The target is a carrier domain-containing protein from Roseobacteraceae.

Target sequence: MCIQKIKSITADILFLDDPAEIEDAKPFEDIGFTSIDFIDLCYELQQQIDPRIKPEELWPVNHFSTDPTLFADGKWTKTGWSRVQTALDIEADDPLPPQQLTRYWTPAFCAKQVEAVIGG

Starting nanobody, numbered sequentially along the chain: QVQLVESGGGLVQPGGSLRLSCAASRSIEDAIRAGWYRQAPGKERESVASHAIDGRTQYADSVKGRFTISRDNAKNTVYLQMNSLKPEDTAVYYCTTLYADEGRKSWGQGTQVTVSS

Here is the predicted structure of the unmutated complex.
Amino acid sequence: MCIQKIKSITADILFLDDPAEIEDAKPFEDIGFTSIDFIDLCYELQQQIDPRIKPEELWPVNHFSTDPTLFADGKWTKTGWSRVQTALDIEADDPLPPQQLTRYWTPAFCAKQVEAVIGG
Amino acid sequence: QVQLVESGGGLVQPGGSLRLSCAASRSIEDAIRAGWYRQAPGKERESVASHAIDGRTQYADSVKGRFTISRDNAKNTVYLQMNSLKPEDTAVYYCTTLYADEGRKSWGQGTQVTVSS
């Protein structure tokens, strides 16, 4: 499964001793992941799993926030928030700013996105 | 694609030192991360040292205090100074660089380090 490979690569990037200690549902930010680490992970996944893997496939929120029909003036539009809720499987009625959405970026979410790319 | 060429490996006695060099075909000043990995026979590759553009360095616990990563921007070269070498440091050492705009992580061909009495 892709999750084991993702955790192995994550441990190497973060210089952690044991990939098995990385919890599937724990946000990457809670184990010290930075934007540099995200780029590193994406490129390792491209090399080790599938070259079709792109950053926007792994974390679509950043891509959504560059589209003015989805995100404008620091806020999600109705359409934009709906896209985020679908992508992250969120039921909350009140929109969350992009900075607060990184809690949903987990090894399990990353594995789901990778499997979707491979299956497509 | 950035081309990376490692050198400086070889056979050394335990307790000895080696300095690995990694010559890059693109300015390393712009690399957001430069690093060293190693792979021993029959084992998976493991991270050894990392130097990020913000100046942060990281090291595997097994090499902390003995190895030092550095960059020389004028020479487009990344170094790994390895002191107090142990037999368990025996591996092929690979240089890596990461640029935000390349869409790929770059890897060298590797240089063999053998620590044996």
């Amino acid at each position: 499964m892709c999750i084991q490979k993702i955790k192995s690569i994550t441990a190497d990037i973060l210089f952690l001793d044991d990939p098995a200690e990385i919890e599937d549902a724990k946000p990457f930010e809670d184990i010290g992941f930075t934007s540099i680490d995200f780029i590193d992970l994406c490129y390792e996944l491209q090399q080790q799993i599938d070259p079709r893997i792109k950053p926007e496939e792994l974390w679509p929120v950043n891509h959504f926030s560059t589209d003015p029909t989805l995100f404008a003036d620091g806020k999600w539009t109705k359409t934009g928030w709906s896209r985020v809720q679908t992508a992250l499987d969120i039921e909350a009625d009140d929109p969350l700013p992009p900075q607060q959405l990184t809690r949903y970026w987990t090894p399990a979410f990353c594995a789901k996105q990778v499997e979707a790319v491979i299956g497509g | 694609q950035v081309q990376l060429v490692e050198s400086g490996g070889g056979l050394v006695q335990p307790g000895g030192s080696l300095r690995l060099s990694c010559a890059a075909s693109r300015s390393i000043e712009d690399a957001i991360r430069a690093g060293w990995y190693r792979q021993a026979p029959g084992k998976e590759r493991e991270s050894v040292a990392s130097h990020a553009i913000d100046g942060r360095t990281q090291y595997a616990d097994s090499v902390k205090g003995r190895f030092t990563i550095s960059r020389d921007n004028a020479k487009n070269t990344v170094y790994l100074q390895m002191n107090s070498l142990k037999p368990e440091d025996t591996a092929v050492y690979y240089c890596t660089t990461l640029y935000a705009d390349e869409g790929r992580k770059s890897w060298g061909q590797g240089t063999q380090v053998t620590v044996s009495s």

Every structure and every change in binding here comes from computation, not measurement.

## Candidate 1: I32V and K105E

Is the nanobody a worse binder after I32V in CDR1 and K105E in CDR3?

Prediction: Yes, it binds far worse. In the starting design, I32 rests against the target's I36 and I39, while K105 forms salt bridges with the target's D40 and E44. The candidate has no reliable modelled pose. Valine shortens a hydrophobic contact and glutamate puts negative charge beside acidic residues, so either mutation could contribute.

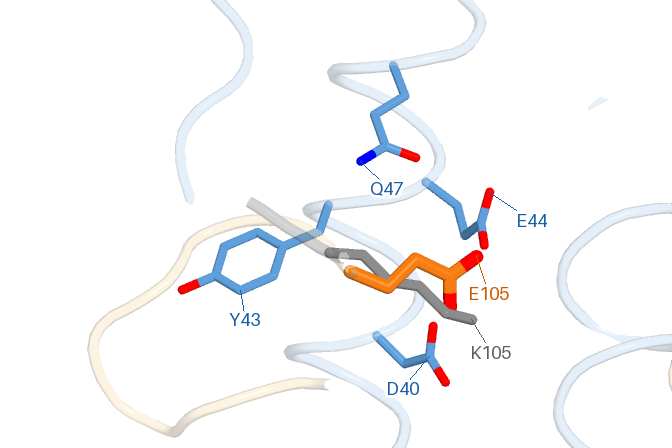
K105E laid onto the earlier pose near the target's D40 and E44, with the old side chain gray, the new one orange and target residues blue. Throughout, dashed lines are the polar contacts of just the one model drawn; the text follows the consensus of the predictions, so the two can differ.

## Candidate 2: R33I

Does R33I, in CDR1, gain or lose affinity compared with the starting design?

Prediction: It loses a great deal of affinity. The binder's R33 lies against the target's I36 and forms salt bridges with its D37 and D40. With isoleucine, no convincing complex emerges. Isoleucine is hydrophobic enough to suit I36 but cannot pair with aspartates, which suggests that the charge matters.

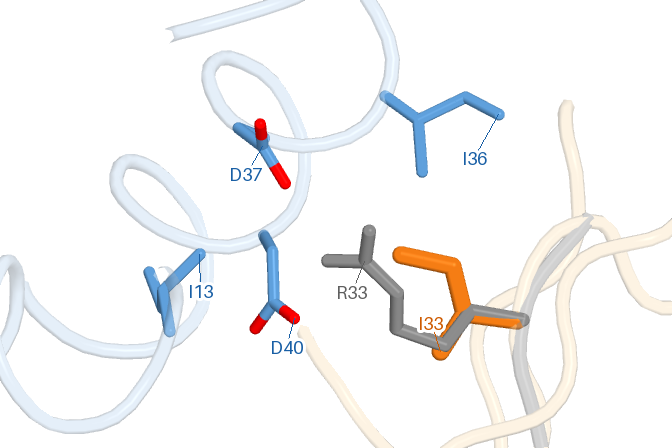
R33I laid onto the earlier pose near the target's I36, D37 and D40.

## Candidate 3: Y99K and K105E

How would Y99K and K105E, both in CDR3, change engagement with the target?

Prediction: They weaken it greatly. The binder's Y99 only grazes the target's Y43, whereas K105 pairs with the target's D40 and E44. The candidate cannot be placed with confidence. A new lysine at 99 apparently does not make up for reversing the charge at 105, though it may do harm of its own.

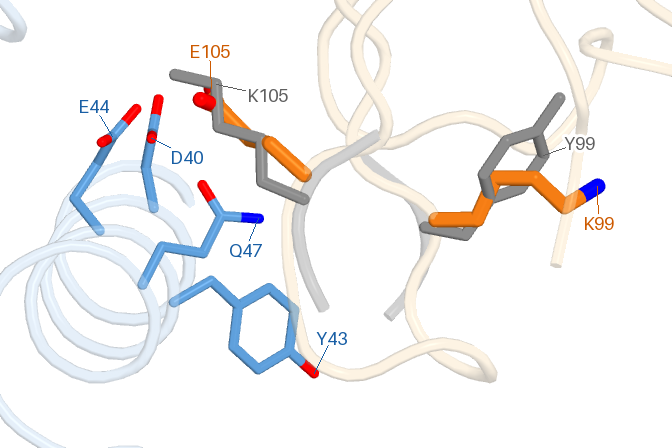
Y99K and K105E laid onto the earlier pose near the target's D40, Y43 and E44.

## Candidate 4: Q58R

Is Q58R, in CDR2, positive, negative or null for affinity?

Prediction: Null, most likely. The binder's Q58 sits against the target's F15. Arginine keeps that contact and adds packing on L14, hydrogen bonds to the backbone of I13 and G32, and a salt bridge with D37, all on the target. The binder's Y37 and S47 also gain hydrogen bonds to the target's D12.

Meanwhile, the binder's K105 loses its packing against the target's E44 and its backbone hydrogen bond to the target's Q47. Gains and losses may cancel, and the starting design remains the best so far.

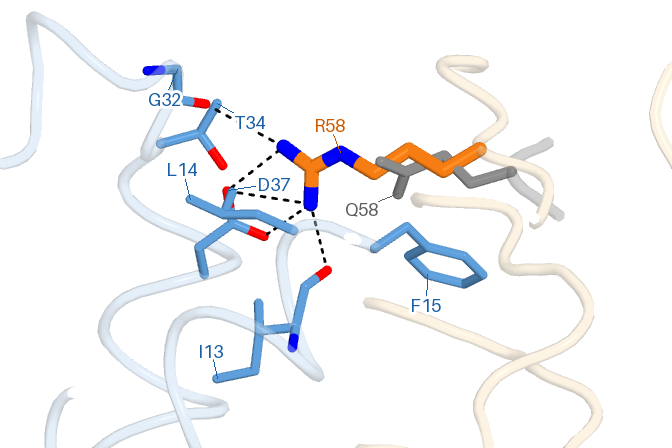
Q58R near the target's I13, L14, F15, G32 and D37.

## Candidate 5: R33S and K105E

Does the nanobody bind worse after R33S and K105E?

Prediction: Yes, far worse. The binder's R33 and K105 together supply the positive charge facing the target's D37, D40 and E44. Here one becomes small and neutral and the other negative, and no dependable pose is found. Lost attraction and added repulsion are plausible causes, but their shares cannot be separated.

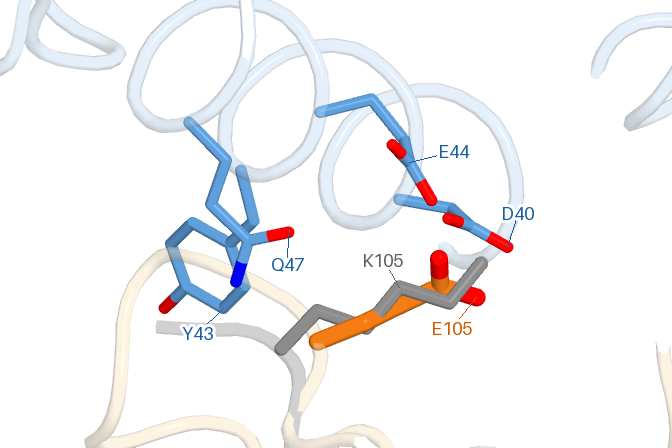
K105E laid onto the earlier pose beside the target's D40, Y43, E44 and Q47.

## Candidate 6: E102D and R104V

Do E102D and R104V, both in CDR3, gain or lose affinity for the target?

Prediction: They gain affinity. Binder position 102 has no lasting target contact as either acid. R104 brushes the target's Y43, Q46 and Q47, while valine brushes only Y43.

Other contacts shift. A backbone hydrogen bond to the target's Y43 now comes from the binder's K105 instead of A100, and the binder's S47 gains a hydrogen bond to the target's D12. The binder's L98 and K105 stop packing against the target's Y43 and E44, respectively. The loop may be settling differently, but neither mutation can take the credit alone. Both are carried forward in the new best design so far.

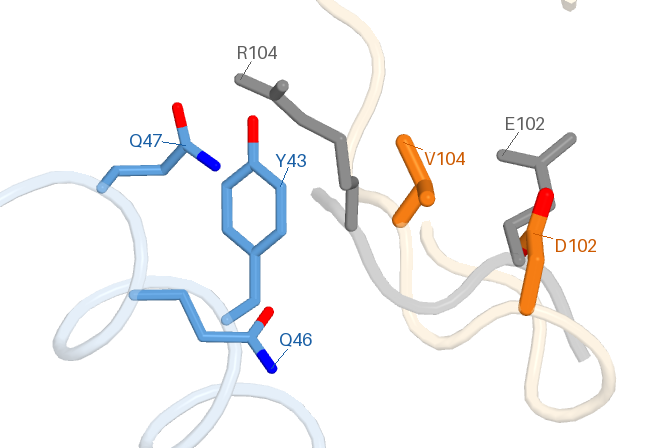
E102D and R104V near the target's Y43, Q46 and Q47.

## Candidate 7: Q58M

What would Q58M do to the binder's engagement with the target?

Prediction: It leaves engagement about the same. Methionine lies against the target's F15 just as glutamine does. Both are flexible and similar in size, and the added hydrophobicity brings no evident benefit. The mutation is not kept.

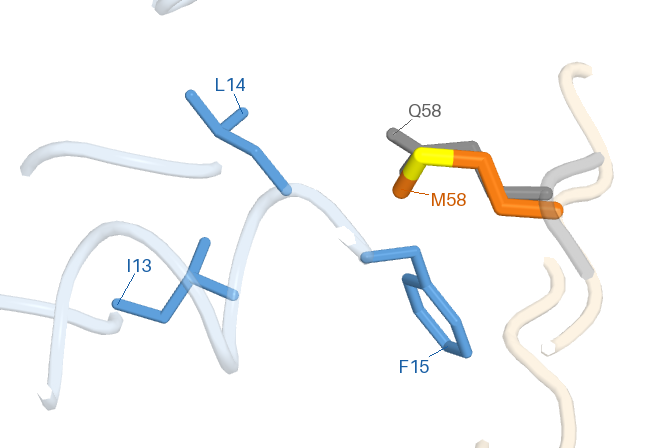
Q58M beside the target's I13, L14 and F15.

## Candidate 8: Q58W

Would you rate Q58W as positive, negative or null for affinity?

Prediction: Strongly negative, most likely. The binder's Q58 contacts the target's F15, but with tryptophan the complex has no trustworthy pose. Glutamine, arginine and methionine are all tolerated, and all are slender and flexible. A broad, rigid ring may not fit, even next to an aromatic partner.

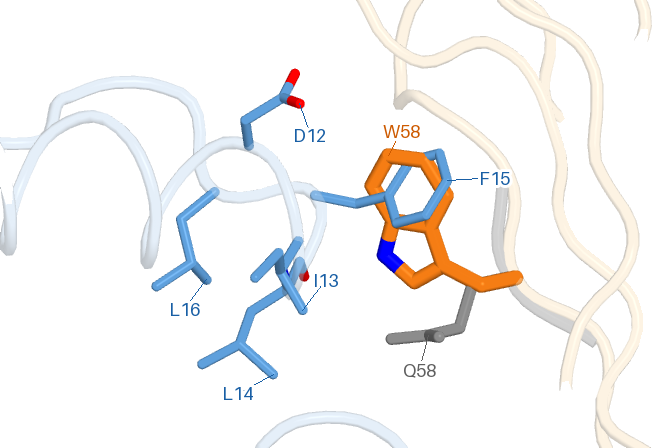
Q58W laid onto the earlier pose near the target's D12, I13, L14, F15 and L16.

## Candidate 9: I53V and G103S

Is binding worse after I53V in CDR2 and G103S in CDR3 than in the best design so far?

Prediction: Yes, it is worse. Before and after, binder position 53 only skims the target's I36, and position 103 skims its I39 and Y43, so the contacts do not explain the drop. Glycine permits backbone shapes that serine disfavors, but the valine could also be responsible.

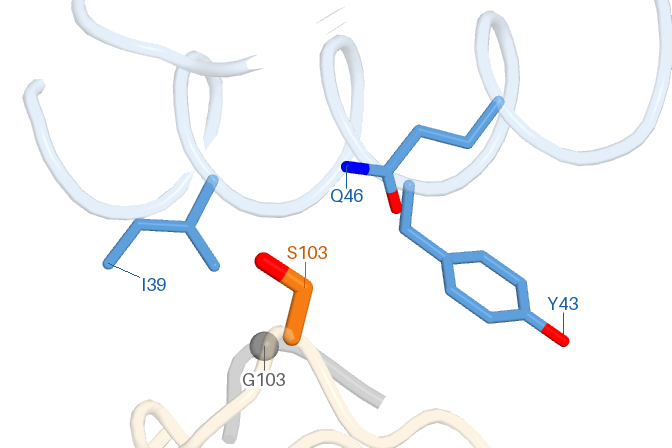
G103S near the target's I39, Y43 and Q46.

## Candidate 10: V104Q

Is affinity gained or lost with V104Q?

Prediction: Neither; affinity is roughly conserved. The binder's V104 lightly touches the target's Y43, and glutamine adds only a faint contact with its Q46. This peripheral position seems not to require a hydrophobic side chain. Valine stays.

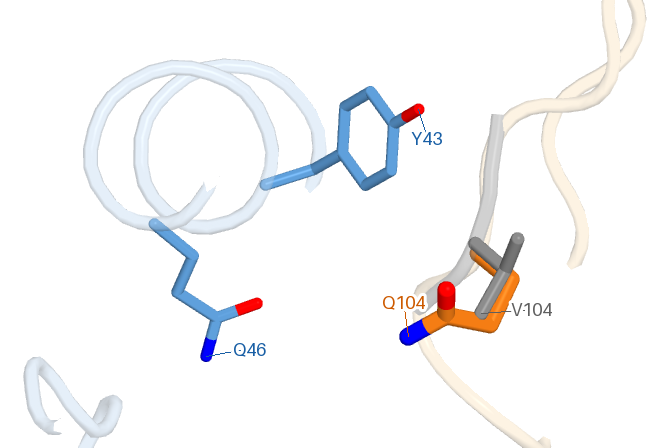
V104Q beside the target's Y43 and Q46.

## Candidate 11: K105Y

How would K105Y change the binder's hold on the target?

Prediction: It weakens the hold greatly. In the best design so far, K105 forms salt bridges with the target's D40 and E44, and both packs against and makes a backbone hydrogen bond to its Y43. The tyrosine variant has no well-defined pose. An aromatic ring might suit Y43, but it apparently cannot substitute for a positive charge.

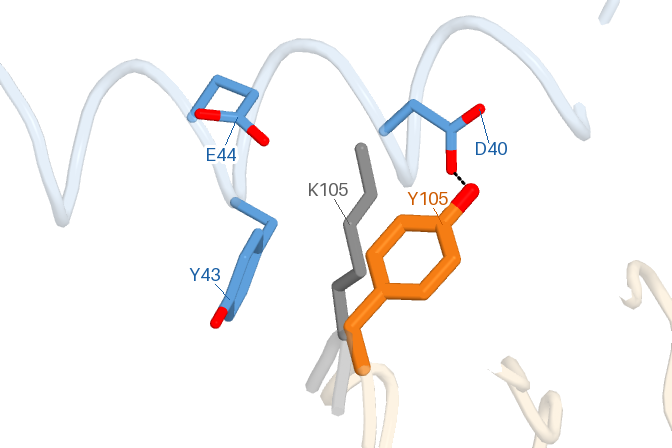
K105Y near the target's D40, Y43 and E44.

## Candidate 12: Q58L and K105M

Are Q58L and K105M together positive, negative or null for affinity?

Prediction: Strongly negative, most likely. Leucine replaces the glutamine beside the target's F15, and methionine replaces the lysine paired with its D40 and E44. No credible pose results. Methionine has much of lysine's shape without its charge, so the missing salt bridges are a natural suspect, though branched leucine may also fit poorly at 58.

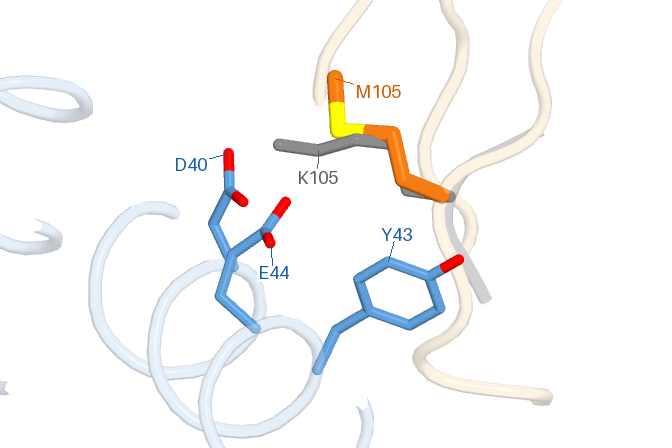
K105M laid onto the earlier pose near the target's D40, Y43 and E44.

## Candidate 13: K105S

Does K105S make a worse binder than the best design so far?

Prediction: Yes, a far worse one. Serine has neither the reach nor the charge to replace lysine's salt bridges with the target's D40 and E44, and the pose becomes uncertain. Since small serine and large tyrosine both fare badly on their own, the shared loss of charge is a likelier explanation than crowding.

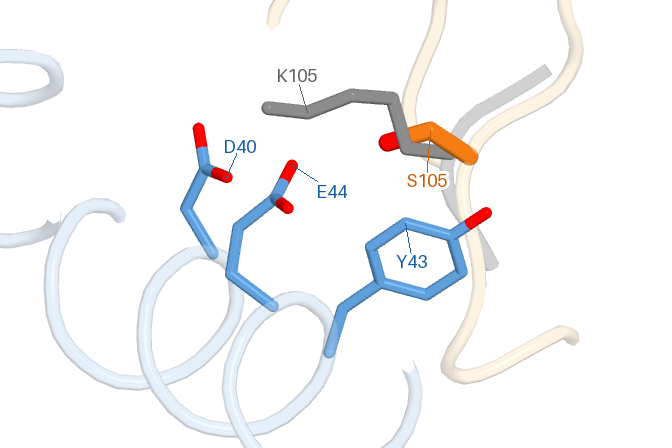
K105S laid onto the earlier pose beside the target's D40, Y43 and E44.

## Candidate 14: A52D

Does the A52D variant, altered in CDR2, gain or lose affinity?

Prediction: It gains affinity. The binder's A52 hardly reaches the target's I36, whereas the longer aspartate packs against it. Closer contact may help, but it does not fully explain why an acid suits a spot beside a hydrophobic residue on an acidic surface. A52D joins E102D and R104V in the best design so far.

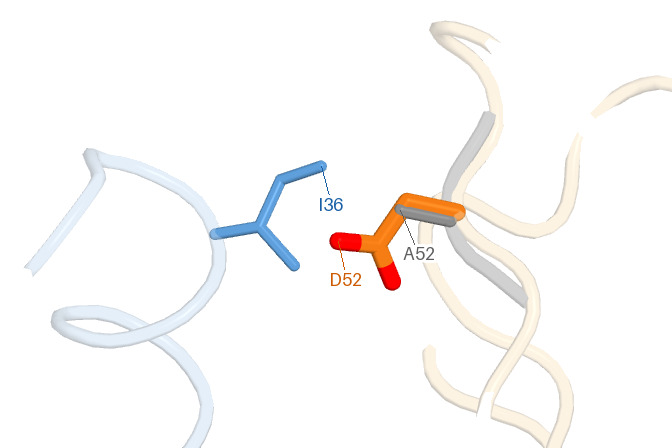
A52D beside the target's I36.

## Candidate 15: R33S

How would R33S alone alter engagement with the target?

Prediction: It weakens engagement greatly. The salt bridges from the binder's R33 to the target's D37 and D40 disappear, and firm packing against its I36 dwindles to a glancing touch. Together with R33I, this suggests that the position needs arginine's long reach and positive tip.

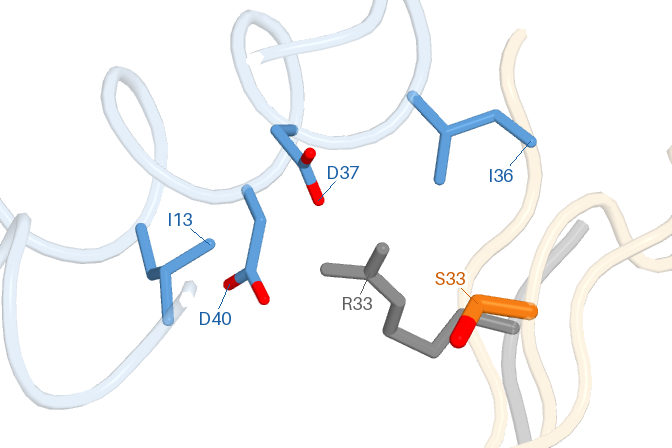
R33S near the target's I36, D37 and D40.

## Candidate 16: I32L and G103A

Would you call I32L with G103A positive, negative or null for affinity?

Prediction: Negative, most likely. The binder's I32 packs against the target's I36 and I39, but leucine keeps only I39. Alanine at 103 loses glycine's light contact with the target's I39, and the binder's S47 loses a backbone hydrogen bond to the target's D12. A poorer hydrophobic fit, a more restricted loop or both could be responsible.

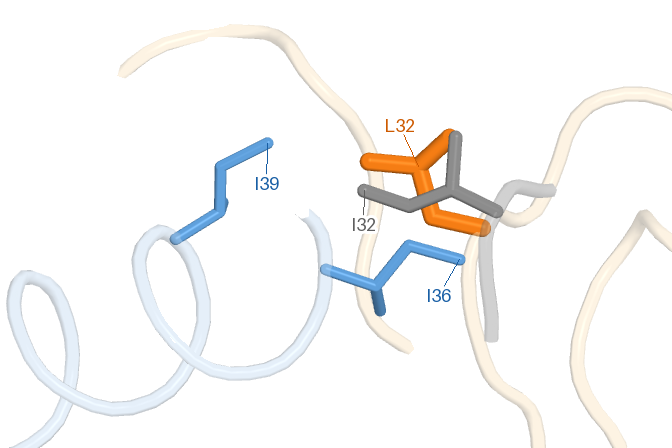
I32L beside the target's I36 and I39.

## Candidate 17: V104L

Is the nanobody a worse binder after V104L?

Prediction: Yes, it binds worse. Valine grazes the target's Y43, while leucine makes no consistent target contact. So faint a contact hardly explains the drop. With glutamine tolerated here, leucine's particular shape may be less suited to the loop.

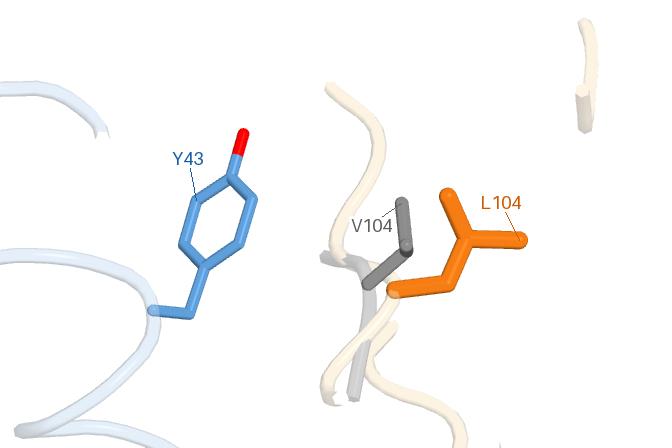
V104L near the target's Y43.

## Candidate 18: R33N and D52Y

Do R33N and D52Y together gain or lose affinity?

Prediction: They lose a great deal. Both binder positions pack against the target's I36, and R33 also pairs with its D37 and D40. The candidate has no reliable pose. Neutral asparagine cannot form salt bridges, which fits the other losses at 33, and the effect of tyrosine's bulk cannot be judged separately.

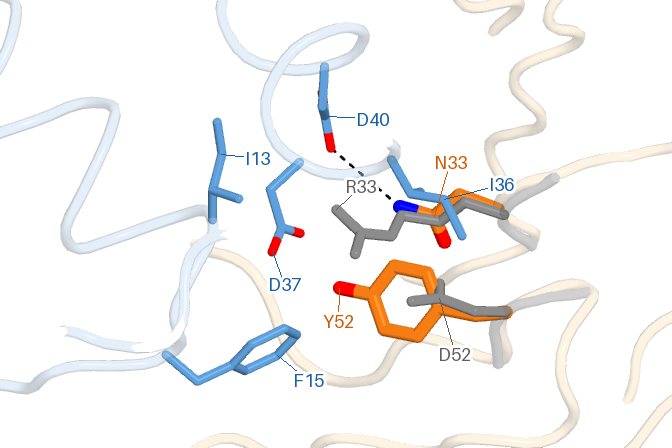
R33N and D52Y laid onto the earlier pose near the target's I36, D37 and D40.

## What this target wants from a binder

The best design overall is candidate 14, which carries A52D, E102D and R104V. It is predicted to bind far better than the starting nanobody, with a confidently modelled interface.

Final sequence: QVQLVESGGGLVQPGGSLRLSCAASRSIEDAIRAGWYRQAPGKERESVASHDIDGRTQYADSVKGRFTISRDNAKNTVYLQMNSLKPEDTAVYYCTTLYADDGVKSWGQGTQVTVSS

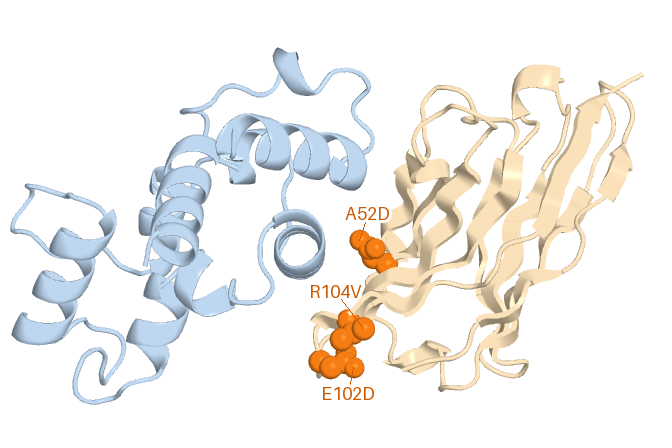
The final complex, with the target pale blue, the binder pale orange and side chains that differ from the start as orange spheres.

Above all, the predictions favor long, positive side chains facing the target's helical D37, D40 and E44. The binder's R33 and K105 fill that role, and every candidate that replaces either is predicted to bind far worse. In the final model, the binder's R56 also pairs with the target's D37.

Packing surrounds these charges. The binder's I32 covers the target's I36 and I39, L98 lies against I39 and D40, and D52 is favored over alanine beside I36. The target's F15 meets the binder's S47, S50 and Q58, with S47 also hydrogen bonding to the target's D12. Position 58 accepts flexible, slender side chains such as glutamine, methionine and arginine.

In CDR3, the predictions favor D102 with valine or glutamine at 104. They also support keeping I32 and G103, although each is changed only alongside another mutation. They weigh against neutral or acidic residues at 105, neutral residues at 33, tryptophan at 58 and leucine at 104.